A nanobody against a helix and loop of a DUF3168 protein

A phenylalanine on a helix was the landmark of this site, a large aromatic ring among mostly small residues, with a proline-bearing loop close by. The target was a DUF3168 domain-containing protein from Paracoccaceae, and the binder was a nanobody, numbered here sequentially along its chain. Every structure and binding outcome was computed, not measured.

Target sequence: MSYQSAAALQAALFTQLSADAVLAALLPDGIFDAPPPGTPQGSYCVIGAESVIDRSDSSGPGAEHRVEFCVVSDASGFATAKAAAARISQILPDTQPALSTGRVVAIWFHEARARRLEGGAVRRIDLKFRIRIEG

Starting nanobody: EVQLVESGGGLVQPGGSLRLSCAASGSSFSTSGLAWYRQAPGKGRELVAGIDSGGSAFYADSVKGRFTISRDNAKNTLYLQMNSLRPEDTAVYYCAFRVIDYRTLSTRFYWGQGTLVTVSS

In the starting model, the nanobody's CDR3 lay across the target's Phe14 and paired with the loop backbone at Ile31 and Asp33. CDR2 covered the target's Ala21, Val22 and Ala25. From the framework, Tyr37 and Trp111 rested on the target's Pro28, Leu47 met its Ala25, and Arg45 formed a salt bridge with its Asp29. Each round edited the working design, the best nanobody up to that point.

Round 1 tried Phe58Tyr + Ile100Phe + Phe109Met. Phe58, in CDR2, lay on the target's Ala21, Val22 and Ala25. In CDR3, Ile100 touched the target's Phe14 and Ser18, and Phe109 its Pro28. Predicted affinity went down. The variant had no reliable pose, and the loss could not be pinned on one edit.

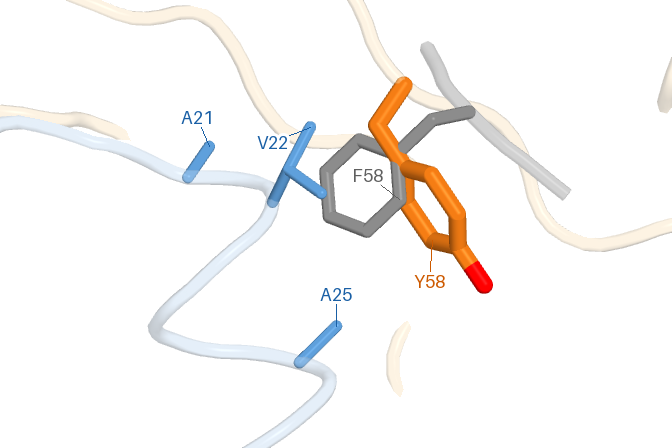
Phe58Tyr by the target's Ala21, Val22 and Ala25, with the old side chain gray, the new one orange and target residues blue. Only one of the repeated predictions is pictured each time, with dashes for its possible hydrogen bonds; some don't hold up in repeat predictions, and the text doesn't count them.

Round 2 introduced Ser106Gly, at a CDR3 serine that leaned on the target's Phe32. The computed verdict was impaired binding, with no dependable placement. The serine sat between two residues that paired with the target's backbone, and glycine may have made that stretch too flexible.

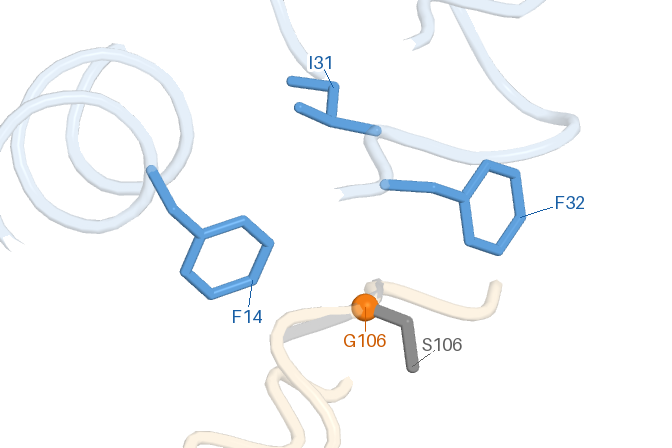
Ser106Gly near the target's Phe14, Ile31 and Phe32.

Round 3 made Phe58Leu + Ile100Leu + Phe109Ile, at the nanobody's contacts with the target's Ala21 to Ala25 patch, Phe14 and Pro28, respectively. The modelled complex was less stable and its geometry uncertain. All three replacements were hydrophobic, which suggested that shape mattered at one or more of these positions.

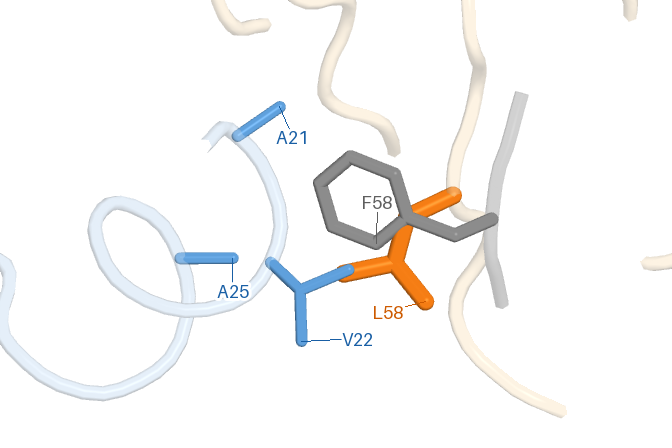
Phe58Leu near the target's Ala21, Val22 and Ala25.

Round 4 took Ser106Phe, again at the serine beside the target's Phe32. It was predicted to be detrimental, and no clear pose emerged. Two phenyl rings can pack well together, but this one may have been too bulky for a position so close to the paired backbones.

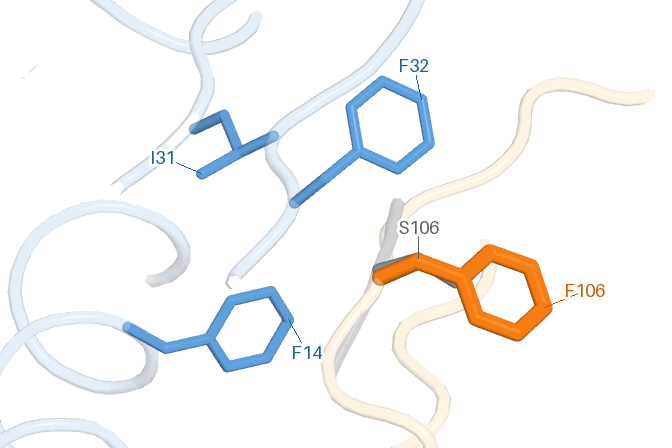
Ser106Phe beside the target's Phe14, Ile31 and Phe32.

Round 5 combined Phe58Gly + Thr107Ile + Phe109Trp. Phe58 covered the target's Ala21, Val22 and Ala25, and Phe109 its Pro28, while Thr107 in CDR3 touched its Phe14 and hydrogen-bonded to its Ile31 backbone. Against the working design, predicted binding was diminished, with no trustworthy pose. The lost ring, the lost hydroxyl or the added bulk could each have been responsible.

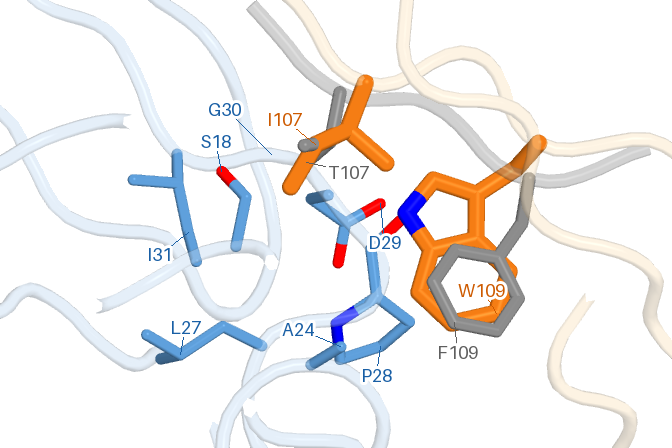
Thr107Ile and Phe109Trp, laid onto the earlier pose, near the target's Ala24, Pro28 and Ile31.

Round 6 tested Leu105Ser. This CDR3 leucine contacted the target's Ala11, Phe14 and Asp33, and shared a main-chain hydrogen bond with that aspartate. The variant was expected to bind worse, and it could not be placed with confidence. Serine could still offer the backbone bond, so the likely cost was the loss of nonpolar cover over the target's Phe14.

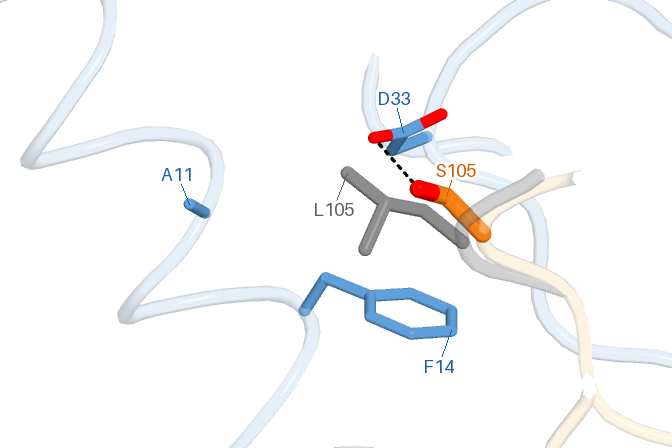
Leu105Ser by the target's Ala11, Phe14 and Asp33.

Round 7 made Phe109Ala, at the CDR3 ring resting on the target's Pro28. Predicted affinity went up, and this became the working design. Alanine still touched the proline, so the ring was not needed for that contact. With the nanobody's Tyr37 and Trp111 also on the proline, the phenylalanine may have been an awkward fit.

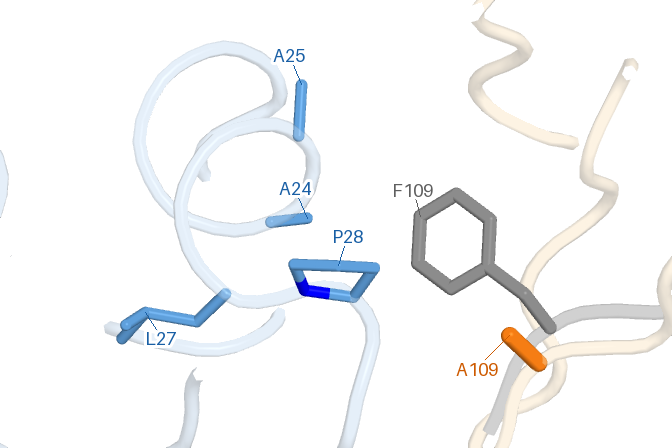
Phe109Ala near the target's Ala24, Ala25, Leu27 and Pro28.

Round 8 introduced Ser106Phe + Thr107Trp + Ala109Leu, at residues that met the target's Phe32, its Phe14 and Ile31, and its Pro28, respectively. The computed verdict was severe impairment, without a credible pose. Every edit added bulk along the target's loop, and Ser106Phe had already fared poorly alone.

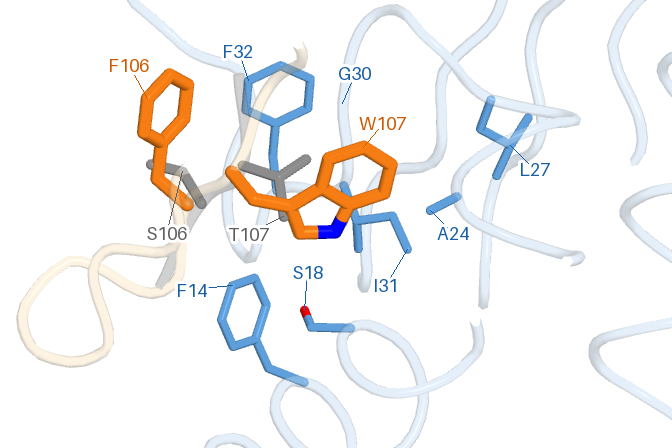
Thr107Trp and Ser106Phe near the target's Phe14, Ile31 and Phe32.

Round 9 tried Thr107Met, at the threonine that touched the target's Phe14 and bonded to its Ile31 backbone. The modelled complex was far less stable. Methionine kept the main-chain pairing and packed against the target's Ala24, Gly30 and Ile31, while the nanobody's Arg108 reached the target's Phe32. However, the contact with the target's Phe14 was gone, as was the other hydrogen bond to its Ile31, presumably made by the hydroxyl. Extra packing apparently could not replace a small, well-placed polar group.

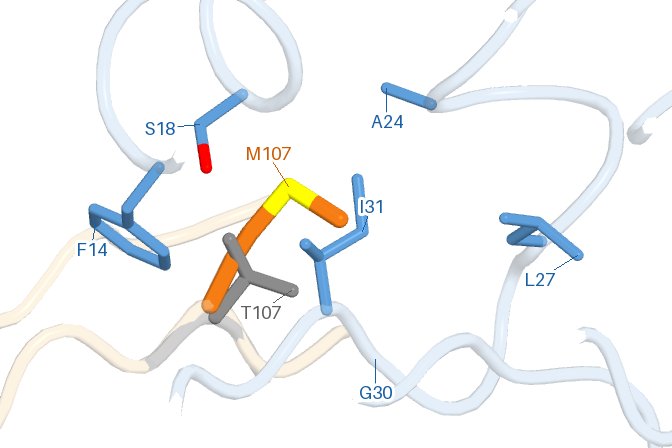
Thr107Met among the target's Phe14, Ala24, Gly30 and Ile31.

Round 10 made Arg98Tyr in CDR3, where arginine hydrogen-bonded to the backbone of the target's Ser18 and touched its Ala24. The edit was predicted to be beneficial and joined Ala109 in the working design. Tyrosine kept the alanine contact but not the hydrogen bond. The contacts did not explain the gain, though a rigid, uncharged ring may have suited this largely nonpolar surface.

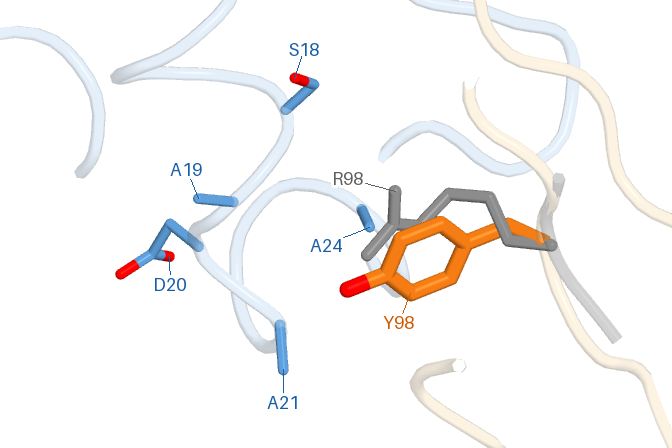
Arg98Tyr near the target's Ser18, Ala21 and Ala24.

Round 11 tested Phe58Leu alone, at the ring covering the target's Ala21, Val22 and Ala25. Against the working design, predicted binding was greatly diminished, and no reliable pose remained. Such short target side chains offer a shallow surface, which a broad, flat ring probably covered better than a branched leucine could.

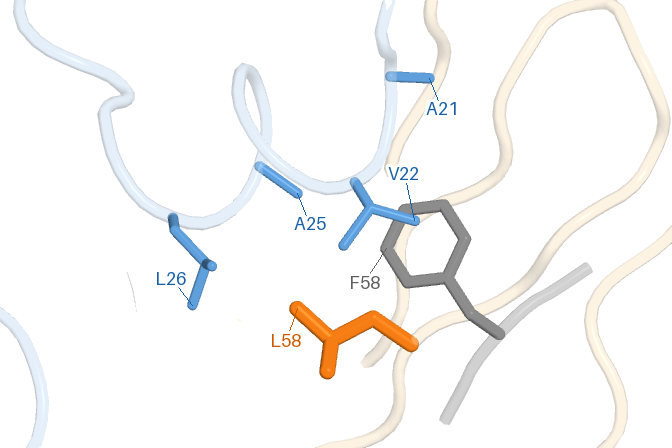
Phe58Leu by the target's Ala21, Val22, Ala25 and Leu26.

Round 12 took Tyr102Gly. This CDR3 tyrosine had initially touched the target's Phe14 but now only grazed its Thr15. The variant was expected to bind about equally well, and the working design stayed as it was. Glycine made no lasting contact, so the tyrosine had probably contributed little.

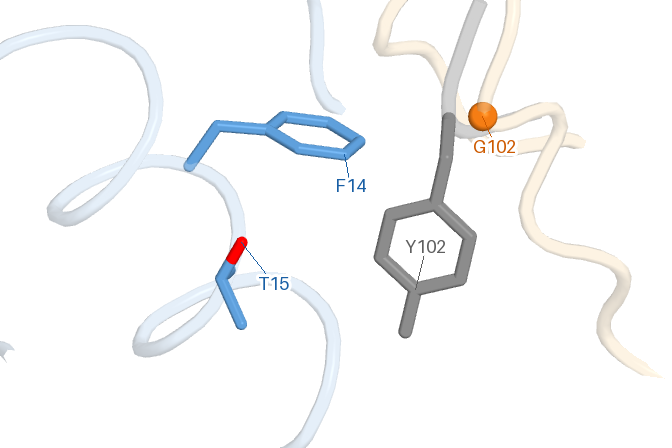
Tyr102Gly near the target's Phe14 and Thr15.

Round 13 combined Ala35Pro + Tyr98Arg + Tyr102Leu. Ala35, in CDR1, brushed the target's Ala25, Tyr98 rested on its Ala24, and Tyr102 grazed its Thr15. Predicted affinity fell sharply, and the pose was unresolved. Restoring arginine undid an earlier gain, and proline may have disturbed a strand of the nanobody's fold, but the effects could not be separated.

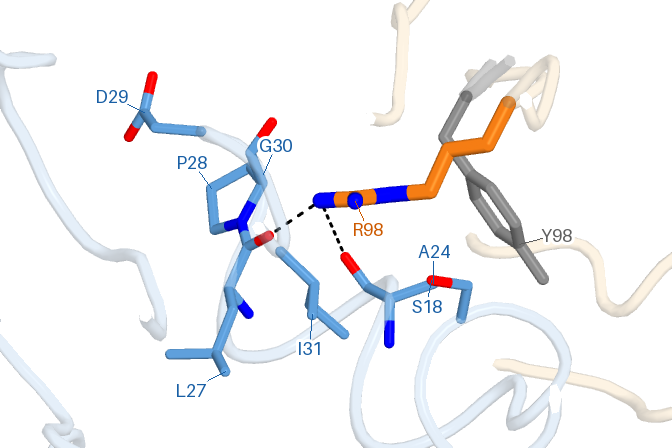
Tyr98Arg near the target's Ser18, Ala24 and the loop from Leu27 to Ile31.

Round 14 introduced Asp52Tyr + Phe58Tyr + Ile100Glu. Asp52, in CDR2, just reached the target's Ala21, Phe58 covered the patch around it, and Ile100 lay on the target's Phe14 and Ser18. The computed verdict was severe impairment, with no convincing placement. A carboxylate against the target's phenyl ring was one plausible cause, although either new tyrosine could have contributed.

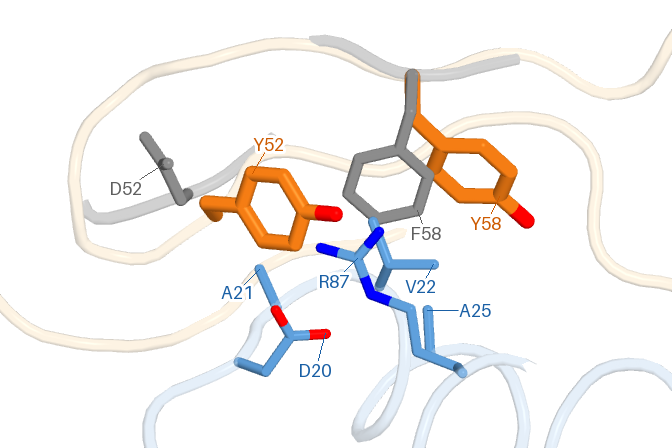
Asp52Tyr and Phe58Tyr, laid onto the earlier pose, near the target's Asp20, Ala21, Val22 and Ala25.

Round 15 made Leu105Asn + Ser106Arg + Ala109Ile. Leu105 contacted the target's Ala11, Phe14 and Asp33, Ser106 its Phe32, and Ala109 its Pro28. The modelled complex was much less stable and had no well-defined pose. Polarity at nanobody position 105 and bulk at 106 both echoed earlier losses, though neither was isolated here.

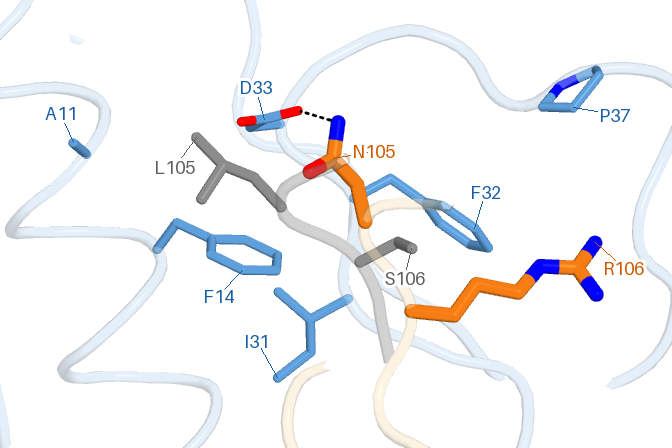
Leu105Asn and Ser106Arg near the target's Ala11, Phe14, Phe32 and Asp33.

Round 16 tried Leu105Pro, at the leucine spanning the target's Ala11, Phe14 and Asp33. It was predicted to be roughly neutral and was not carried forward. Proline lost the target's Ala11 but kept the other contacts, including the main-chain bond, which must have used its carbonyl. The nanobody's Thr107 shifted its packing from the target's Phe14 to Ile31. Unlike serine, proline apparently supplied enough nonpolar surface.

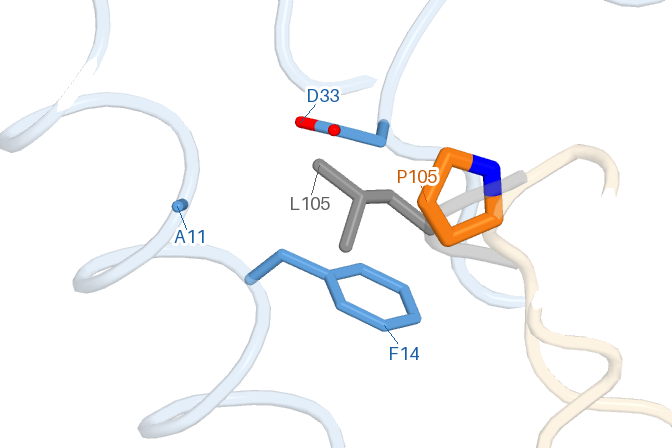
Leu105Pro by the target's Ala11, Phe14 and Asp33.

Round 17 combined Phe58Tyr + Tyr98Ser + Ser106Thr, at residues touching the target's Ala21 to Ala25 patch, Ala24 and Phe32, respectively. Against the working design, predicted binding was greatly diminished, with no dependable pose. Removing the helpful Tyr98 ring may have contributed. Phe58Tyr had appeared only in losing variants, but never alone, so its share remained uncertain.

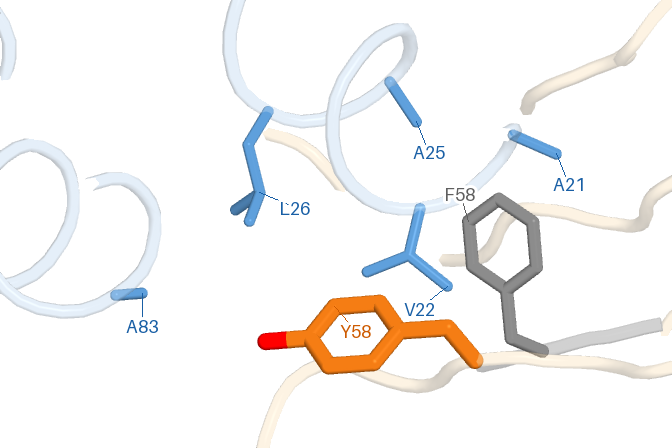
Phe58Tyr near the target's Ala21, Val22, Ala25 and Leu26.

Round 18 introduced Gly33Phe + Tyr102Phe + Ala109His. Gly33, in CDR1, had no steady contact, Tyr102 grazed the target's Thr15, and Ala109 touched its Pro28. The variant was expected to bind better and became the working design. The nanobody's Phe33 lay across the target's Ala21, Ala24 and Ala25, and Phe102 packed against the target's Phe14. His109 kept the proline contact and hydrogen-bonded to the backbone of the target's Ala24, while Tyr98 gained a bond to the backbone of its Ser18. Histidine may have offered a polar fit that phenylalanine could not, but no single edit could be credited.

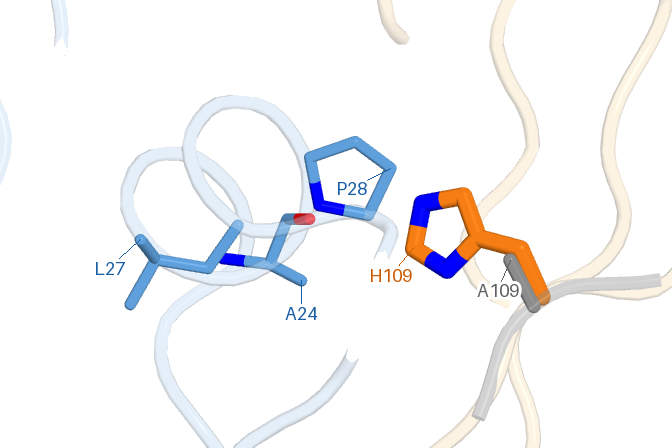
Ala109His near the target's Ala24, Leu27 and Pro28.

That design was the best overall, carrying Gly33Phe + Arg98Tyr + Tyr102Phe + Phe109His relative to the start. It was predicted to bind far better than the starting nanobody, with a confidently modelled interface.

Final nanobody: EVQLVESGGGLVQPGGSLRLSCAASGSSFSTSFLAWYRQAPGKGRELVAGIDSGGSAFYADSVKGRFTISRDNAKNTLYLQMNSLRPEDTAVYYCAFYVIDFRTLSTRHYWGQGTLVTVSS

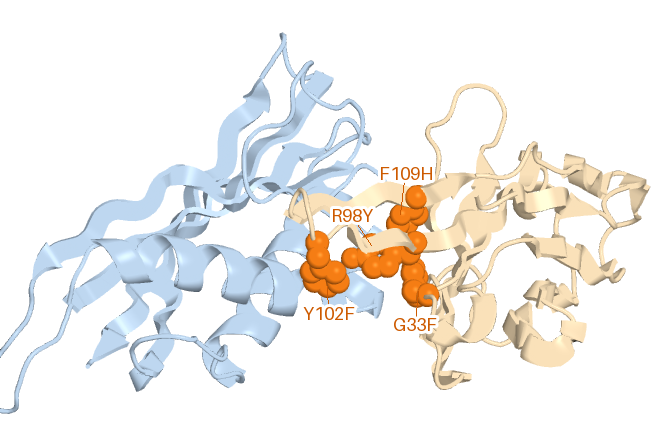
The whole final complex, with the target pale blue, the nanobody pale orange and the side chains that differ from the start as orange spheres.

The predictions favored flat aromatic cover for the target's small helical residues: phenylalanine at nanobody position 58, tyrosine at 98 and, on less direct evidence, phenylalanine at 33. Around the target's Phe14 they favored nonpolar side chains, with leucine or proline at nanobody position 105. The best design also had Ile100 and Phe102 there, although the first was never edited alone and position 102 tolerated glycine.

Along the target's loop, the predictions favored keeping the nanobody's Ser106 and Thr107, with the backbone pairing around them. Near the target's Pro28, nanobody position 109 did well with alanine or, alongside other edits, histidine. The framework contacts from Tyr37, Arg45, Leu47 and Trp111 were retained but untested. The nanobody changes to avoid were leucine at 58, a small polar residue at 105, glycine or bulk at 106, and a large hydrophobe in place of Thr107.